Designing an antibody Fv against SAR1071

This site on the Staphylococcus aureus UPF0223 protein SAR1071 poses a problem of mixed chemistry. Acidic and basic side chains crowd a mostly helical surface, with small nonpolar patches between them, so a binder has to cover those patches without burying charges unpaired.

Target: MEYEYPIDLDWSNEEMILVINFFNHVEKYYESGVTAGDFMDAYKRFKEIVPAKAEEKQIFNTFEKSSGYNSYKAVQDVKTHSEEQRVTAKK

Starting Fv: VH: EVQLVQSGAEVKKPGESLKISCKGSGYTLTDPWFGWVRQMPGKGLEWMGIINPRTSRPRYSPSFQGQVTISADKSITTAYLQWSSLKASDTAMYYCAREFHDENFYLILLWGQGTLVTVSS VL: DIVMTQTPLSSPVTLGQPASISCRSSQSLSDLLGDSSLSWLQQRPGQPPRLLIYEASNRESGVPDRFSGSGAGTDFTLKISRVEAEDVGVYYCMQLFALPFTFGGGTKVEIK

In silico complex, binder last:
Amino acid sequence: MEYEYPIDLDWSNEEMILVINFFNHVEKYYESGVTAGDFMDAYKRFKEIVPAKAEEKQIFNTFEKSSGYNSYKAVQDVKTHSEEQRVTAKK
Amino acid sequence: EVQLVQSGAEVKKPGESLKISCKGSGYTLTDPWFGWVRQMPGKGLEWMGIINPRTSRPRYSPSFQGQVTISADKSITTAYLQWSSLKASDTAMYYCAREFHDENFYLILLWGQGTLVTVSS
Amino acid sequence: DIVMTQTPLSSPVTLGQPASISCRSSQSLSDLLGDSSLSWLQQRPGQPPRLLIYEASNRESGVPDRFSGSGAGTDFTLKISRVEAEDVGVYYCMQLFALPFTFGGGTKVEIK
């Protein structure tokens, strides 16, 4: 399933790839599960591109409108797990 | 322990160029950004901008856009702040800062020791 | 840009007495989880800034427990329960919520 990803025209191609990769991990968290370490590594790289919470909030809201997935909830849940654990969204 | 070490103090004349550095130590799995902060003599702190060393793309505070160049070299974990033509009003202490997160992913800034830049005739 | 307003500008304090510093932001610093991206910094004379408090209330490692932060949203307070001679300096609040990051104007704590 393909989702419309939030983009910022000021991002370079590499920045855009890193941001999209994070949302691919959010999709996996909801759809099939992710390894916590892999998810948090993707989030850390996303935070390198989007360091401020105001911008993060806007981008996460945009992705939730298009996908139905809550990226804040995913990050909060995954960060409480050890990096080798597999984590899937709770219903 | 993660540390930031800045290059030494500089005494320059107006119109000269200058590049100062901030080197981070310690291994990270990511490439935390570096930031630059100006403190003019007797004044408060001013955020100048940030750079992600992985992409080497700086983002500037509006008041510093076009006034300085921020760059980075990921291979030696170093950020730079440079002027093509210094002005007397560039006389200030310059701090670097680096992104760090605690176990709850709260953003923390690690601070360098500062680089004093003096620009005078 | 988010404007950070600190009061007081100067806080002369008798040794061993409390000090309280207020910081107000022009817009909320709260994320969707209710956490506030507000840090308190100490700058002793001739030294770089030092982190005291992050995320409004979390004390950084090595910071004495006489320092505490409180508040959320737009209104924040740094308290020093008993001021010591080593606490002399300028204290800044700093928002890390939106770029550009911005600082309060500073509060000078001094012994009277």

Every structure here, and every gain, loss or tie, is computed rather than measured. Numbering runs sequentially along each chain, following no antibody scheme. Binder residues carry VH or VL, and all others are the target's.

At the start, CDR-H2 arginines pair with E14, E15 and E55, VH W33 rests on P51, and VH F105 covers M40 and Y43. VL D31 and VL E55 share the charge of K53.

1. The VH H101→F + VL L32→G form is predicted to grip the target far more tightly. The histidine has no steady partner, whereas phenylalanine lies against K47 and P51, whose methylene groups suit a nonpolar ring. Glycine gives up the leucine's contacts with K57 and Y72, and VH R59 gains a hydrogen bond to the I49 backbone. The ring is a plausible cause, though neither replacement is isolated. Both carry forward.

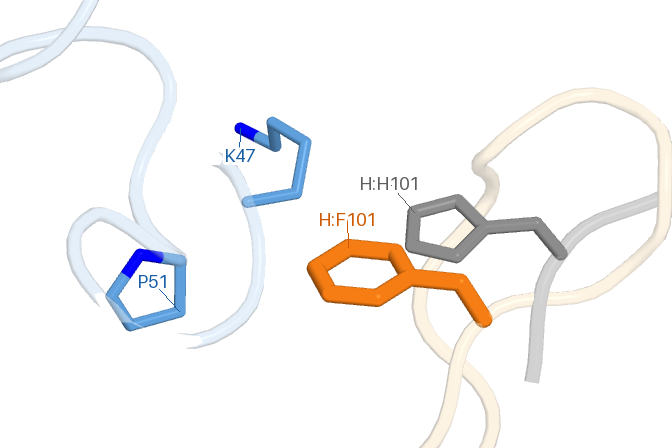
VH H101→F beside K47 and P51, with the old side chain gray, the new one orange and target residues blue. The close-ups each come from a single predicted structure, whose polar contacts are dashed; the text counts only contacts that most of the models share.

2. VH T55→R + VL L99→F is classed as strongly affinity-reducing in the prediction. Arginine forms a salt bridge with E15 but sacrifices threonine's hydrogen bond there and its packing against E14, while VH W33 loses E48. Its length may crowd the site. VL position 99 only grazes A52 either way.

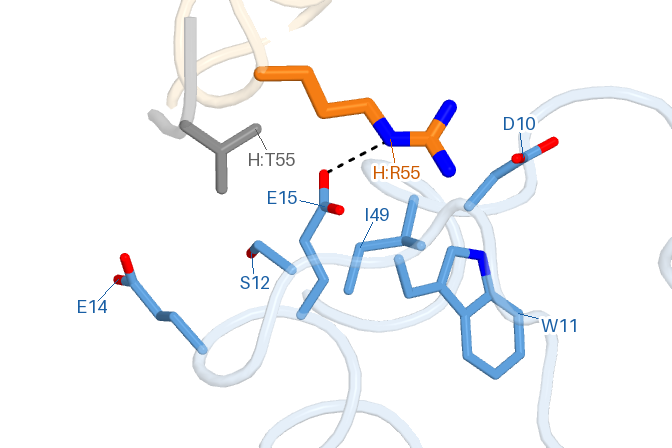
VH T55→R with E14, E15 and neighbouring target residues.

3. The VH T30→S + VL F97→Y variant is modelled to bind about as well as the best design so far. Serine still meets K44, and tyrosine keeps the packing and backbone hydrogen bonds with K53 and A54, as befits such conservative changes. Neither is kept.

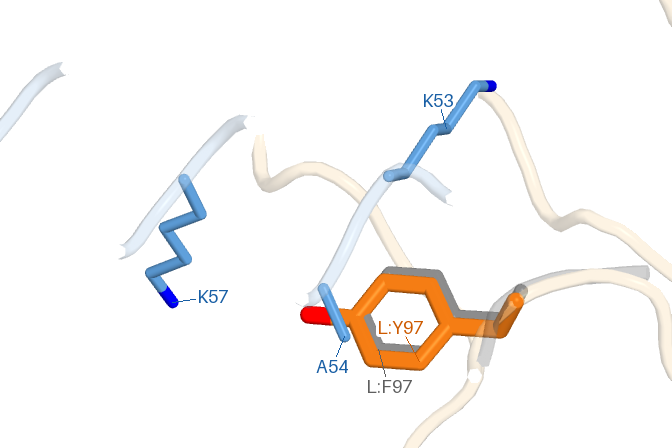
VL F97→Y beside K53, A54 and K57.

4. With VH R57→L + VL L99→V, predicted binding goes down. Arginine lies along W11 and E15 and pairs with the E15 carboxylate; the shorter, neutral leucine only brushes S12 and E15. Valine stays peripheral. The salt bridges from VH R59 to E55 and VL E55 to K53 also vanish, suggesting a cost in lost charge pairing.

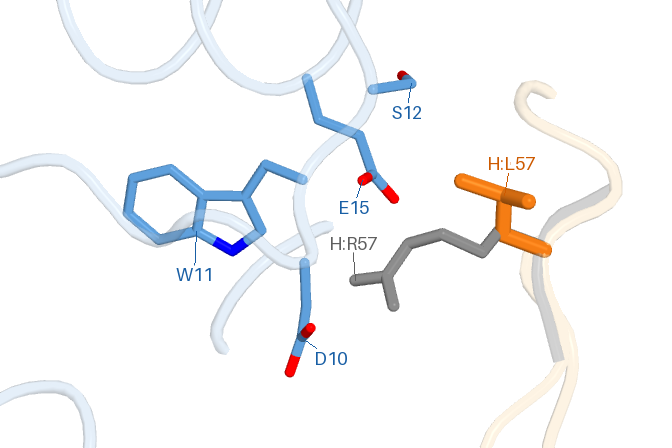
VH R57→L near D10, W11, S12 and E15.

5. The VH N52→K + VL F97→W form is expected to hold the target far less tightly. Lysine trades asparagine's hydrogen bond to the E48 backbone for one to I49 and a salt bridge with E15. Tryptophan keeps the old contacts and adds K57. VH W33 loses its hydrogen bond and VH R57 its E15 packing, but other bonds form, so the contacts explain this drop poorly.

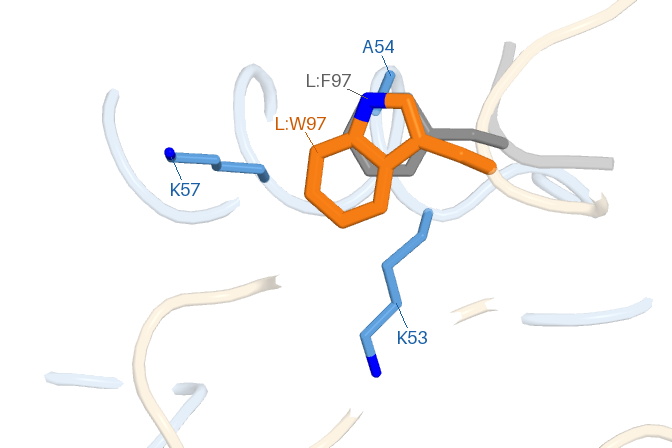
VL F97→W beside K53, A54 and K57.

6. VH D31→S + VH F105→R is computed to be sharply affinity-reducing. Serine removes a like-charge approach to E48, but arginine abandons all of phenylalanine's packing against M40, Y43, K44 and K47, and VH T30 leaves K44. A charged group probably cannot replace a ring on this patch of nonpolar side chains and lysine stems.

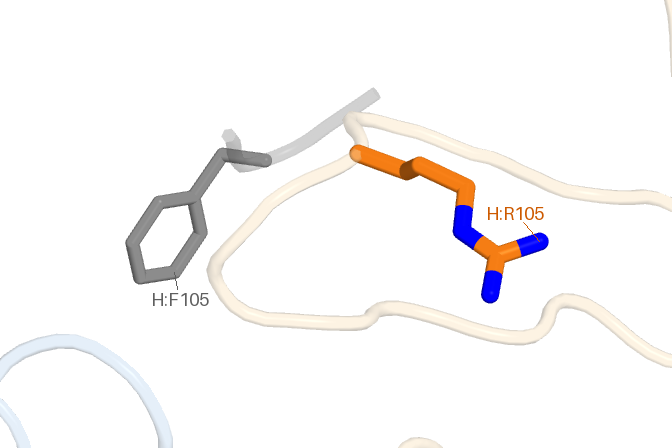
VH F105→R, with the old binder laid onto the new pose and no target residue near enough to draw.

7. The VH W33→T + VL A98→I variant is predicted to be a much worse binder than the best design so far. Tryptophan spans E48, I49 and P51 and hydrogen-bonds to the E48 backbone, while alanine skims A52 and A54. The variant cannot be placed reliably, so lost coverage from threonine or crowding by isoleucine remains conjecture.

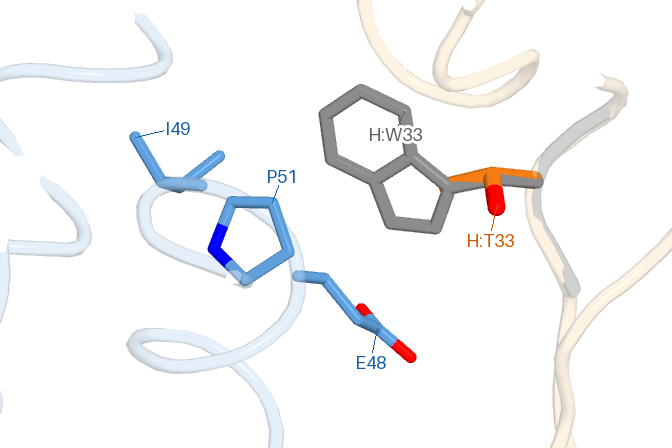
VH W33→T near E48, I49 and P51, with the variant laid onto the earlier design's pose.

8. For VH D31→V + VH R59→E, computed binding falls steeply. Neither new side chain finds a steady partner. Valine removes the acid near E48, but glutamate forfeits arginine's bonds to E55 and the I49 backbone, and its negative charge may repel E55.

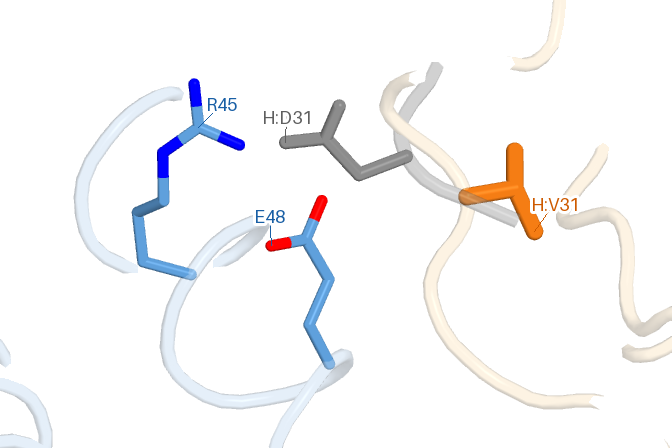
VH D31→V near R45 and E48.

9. The VH R54→N + VH L109→F form grips less tightly in the model. Arginine lies against R45, despite their like charges, and forms a salt bridge with E48, which asparagine hardly reaches. VH R57 also loses its E15 packing. VH position 109 has no steady contact either way, though an indirect effect is possible.

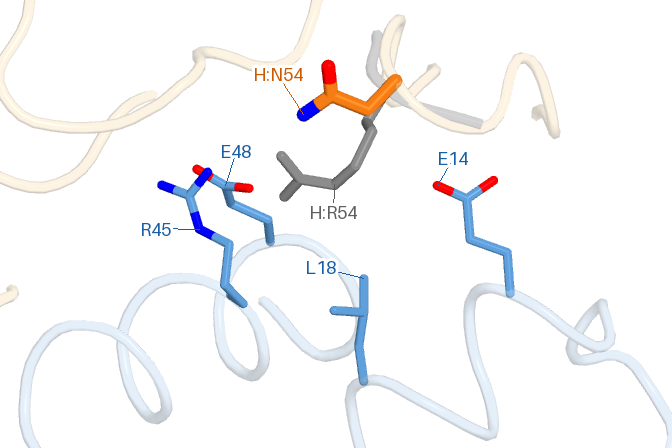
VH R54→N with E14, L18, R45 and E48.

10. VH L29→Q + VH R59→L is classed as roughly affinity-neutral in the prediction. Glutamine drops a faint contact with K44, and leucine loses arginine's bonds to I49 and E55. However, VL L99 now lies against E55 and gains a backbone hydrogen bond with it, which may compensate. The pair is set aside.

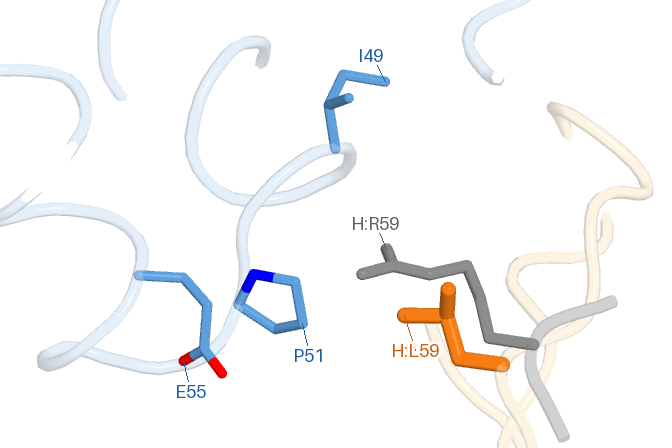
VH R59→L near I49, P51 and E55.

11. The VH R54→S + VL E55→F variant is expected to bind far more weakly than the best design so far. Serine loses the R45 packing and E48 salt bridge, and VH R57 again loses its E15 packing. Phenylalanine gives up the pairing with K53 and gains nothing. Stripping charge partners from both chains plausibly explains the fall.

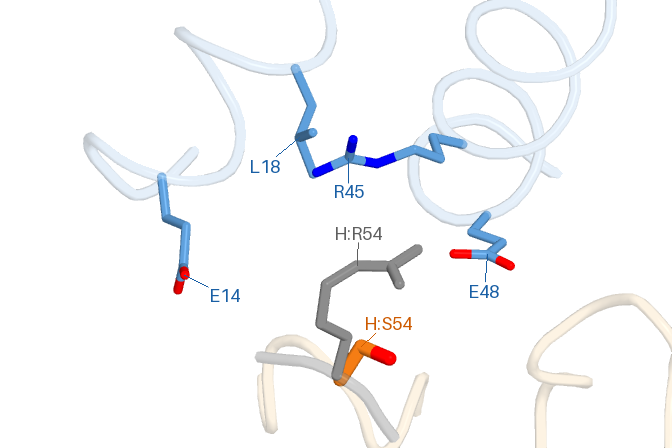
VH R54→S with E14, L18, R45 and E48.

12. With VH F101→R + VL S37→D, predicted binding drops sharply. Aspartate turns a glancing contact with K53 into a salt bridge, and arginine hydrogen-bonds to the P51 backbone. Yet the ring's packing against K47 and P51 is gone and a positive charge sits beside K47, which probably outweighs the new bonds.

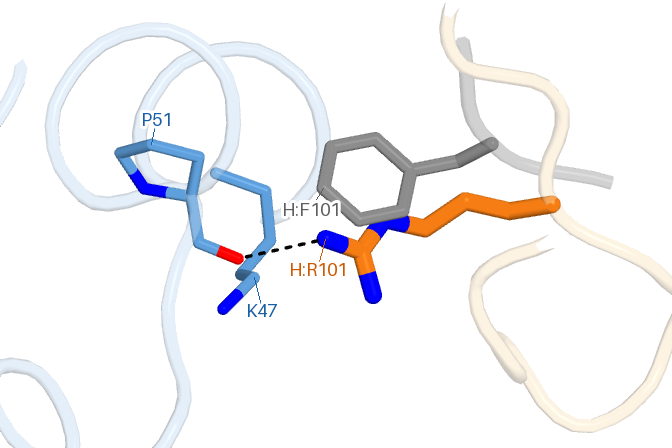
VH F101→R beside K47 and P51.

13. The VH W33→Y + VL D35→Q form is modelled to grip about as tightly. Tyrosine still covers E48 and P51, giving up I49 but adding a hydrogen bond to the K47 backbone; VH R59 also loses I49. Glutamine, like aspartate, merely brushes K53. The exchanges seem to balance, and neither is kept.

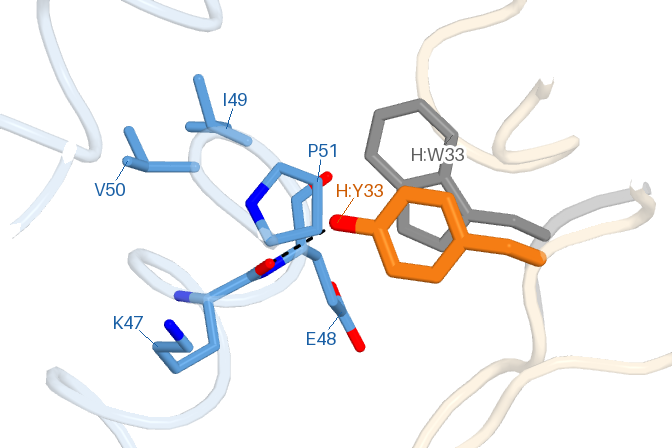
VH W33→Y along the target stretch from K47 to P51.

14. VH W33→L + VL F97→Y is computed to be affinity-enhancing. Leucine keeps the packing against E48 and P51 but loses I49 and the hydrogen bond, while tyrosine reproduces phenylalanine's contacts. Nothing here accounts for the gain. The tie in step 3 hints that leucine matters more, but tyrosine has a different companion there. Both carry forward.

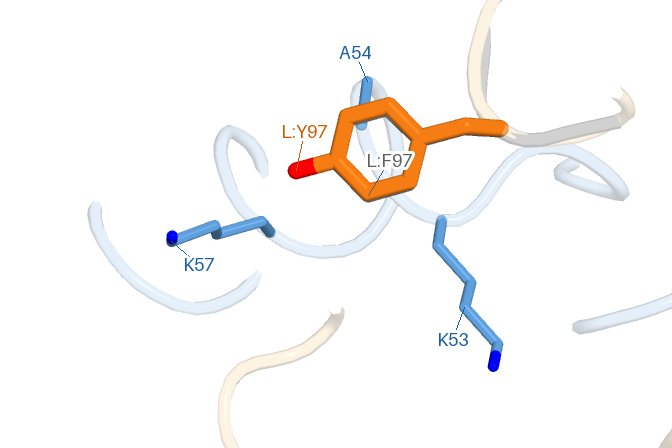
VL F97→Y beside K53, A54 and K57.

15. The VH D31→Y + VH R59→N variant is predicted to be a far poorer binder than the best design so far. In that design the aspartate, though still near E48, pairs with R45. Tyrosine only grazes E48, and asparagine loses arginine's hold on E55, so broken salt bridges are the likely cost.

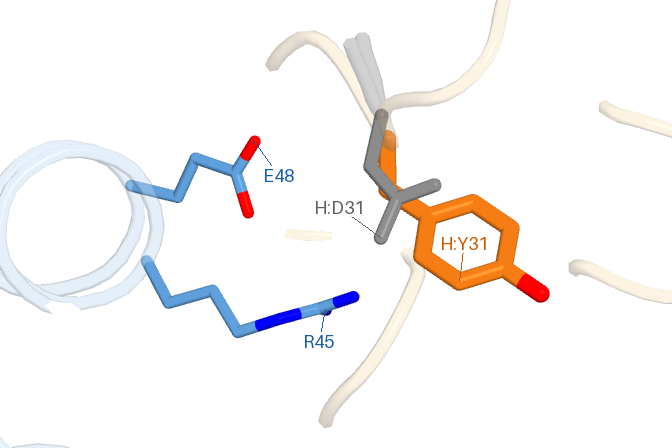
VH D31→Y near R45 and E48.

16. For VH T55→K + VH F105→D, expected binding goes far down. Threonine's fit against E14 and E15 and the ring over M40, Y43, K44 and K47 are removed together. No trustworthy arrangement of the complex emerges, but a carboxylate would presumably be costly to bury on the ring's patch.

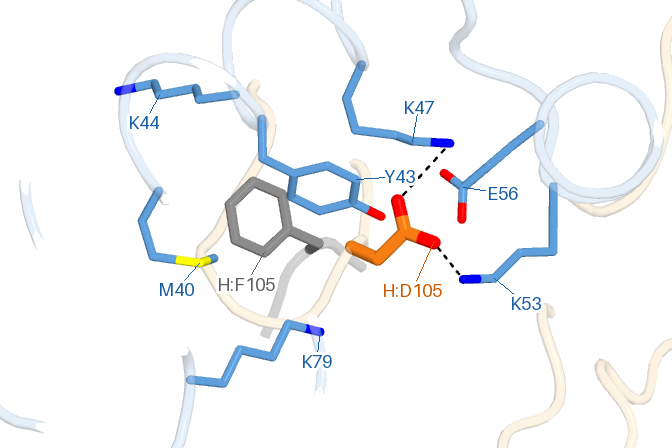
VH F105→D with M40, Y43, K44, K47 and other target residues.

17. The VL L99→V + VL F101→M form is predicted to hold on much less tightly. Both original residues only skim A52, the leucine also E55, and the variant's placement is uncertain. Such light contacts do not explain the loss; these residues may instead support the shape of CDR-L3.

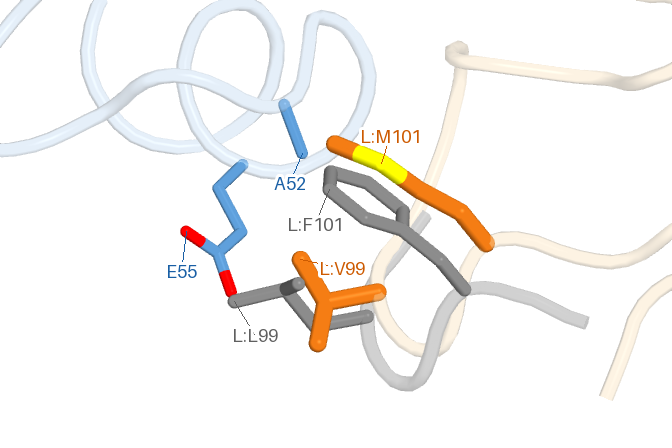
VL L99→V + VL F101→M near A52 and E55.

18. VH T55→R + VH R57→M is modelled as affinity-reducing. The new arginine touches E15 without threonine's hydrogen bond or E14 contact, and methionine loses the W11 packing and E15 salt bridge. VL F101 settles against A52, apparently without making up the difference. Where the positive charge sits seems to matter as much as its presence.

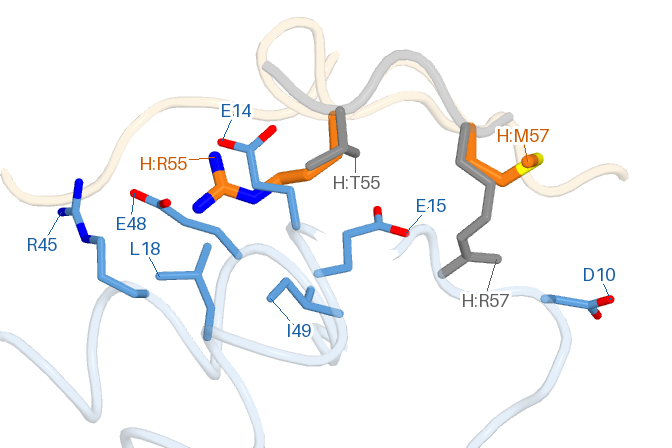
VH T55→R + VH R57→M with D10, E14, E15 and neighbouring target residues.

The best design overall carries VH W33→L + VH H101→F + VL L32→G + VL F97→Y. It is predicted to bind far better than the start, with moderate confidence in the modelled interface.

Final Fv: VH: EVQLVQSGAEVKKPGESLKISCKGSGYTLTDPLFGWVRQMPGKGLEWMGIINPRTSRPRYSPSFQGQVTISADKSITTAYLQWSSLKASDTAMYYCAREFFDENFYLILLWGQGTLVTVSS VL: DIVMTQTPLSSPVTLGQPASISCRSSQSLSDGLGDSSLSWLQQRPGQPPRLLIYEASNRESGVPDRFSGSGAGTDFTLKISRVEAEDVGVYYCMQLYALPFTFGGGTKVEIK

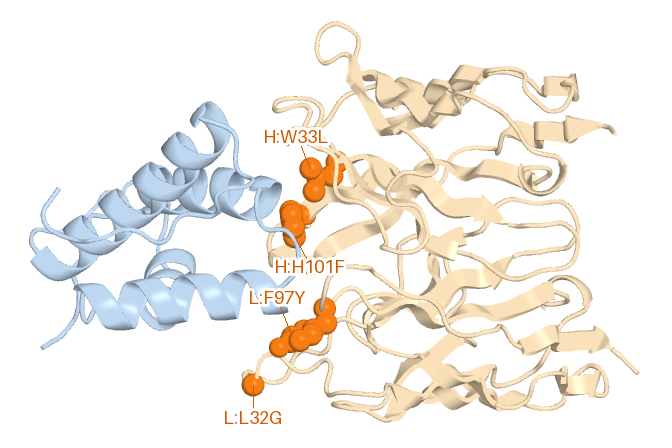
The whole final complex, target pale blue and binder pale orange, with side chains that differ from the start as orange spheres.

Because replacements come in pairs, preferences at single positions are inferences. The predictions favor nonpolar rings at VH 101, over K47 and P51, and at VH 105, over M40, Y43, K44 and K47. VH 33 needs to cover E48 and P51, which leucine does in the best design and tryptophan or tyrosine also manages. Phenylalanine or tyrosine suits VL 97, whose backbone bonds to K53 and A54.

Around this core they favor matched polar partners: VH T55 and VH R57 at E15, VH N52 and VH R54 at E48, VH D31 at R45, and VL D31 and VL E55 at K53. The bridge from VH R59 to E55 appears dispensable when another contact takes over. They disfavor charges in place of the CDR-H3 rings, long basic side chains at VH 52 or VH 55, shortening VH R54 or VH R57, and disturbing VL L99 and its neighbours. On this surface, a new salt bridge is not predicted to repay the loss of close packing.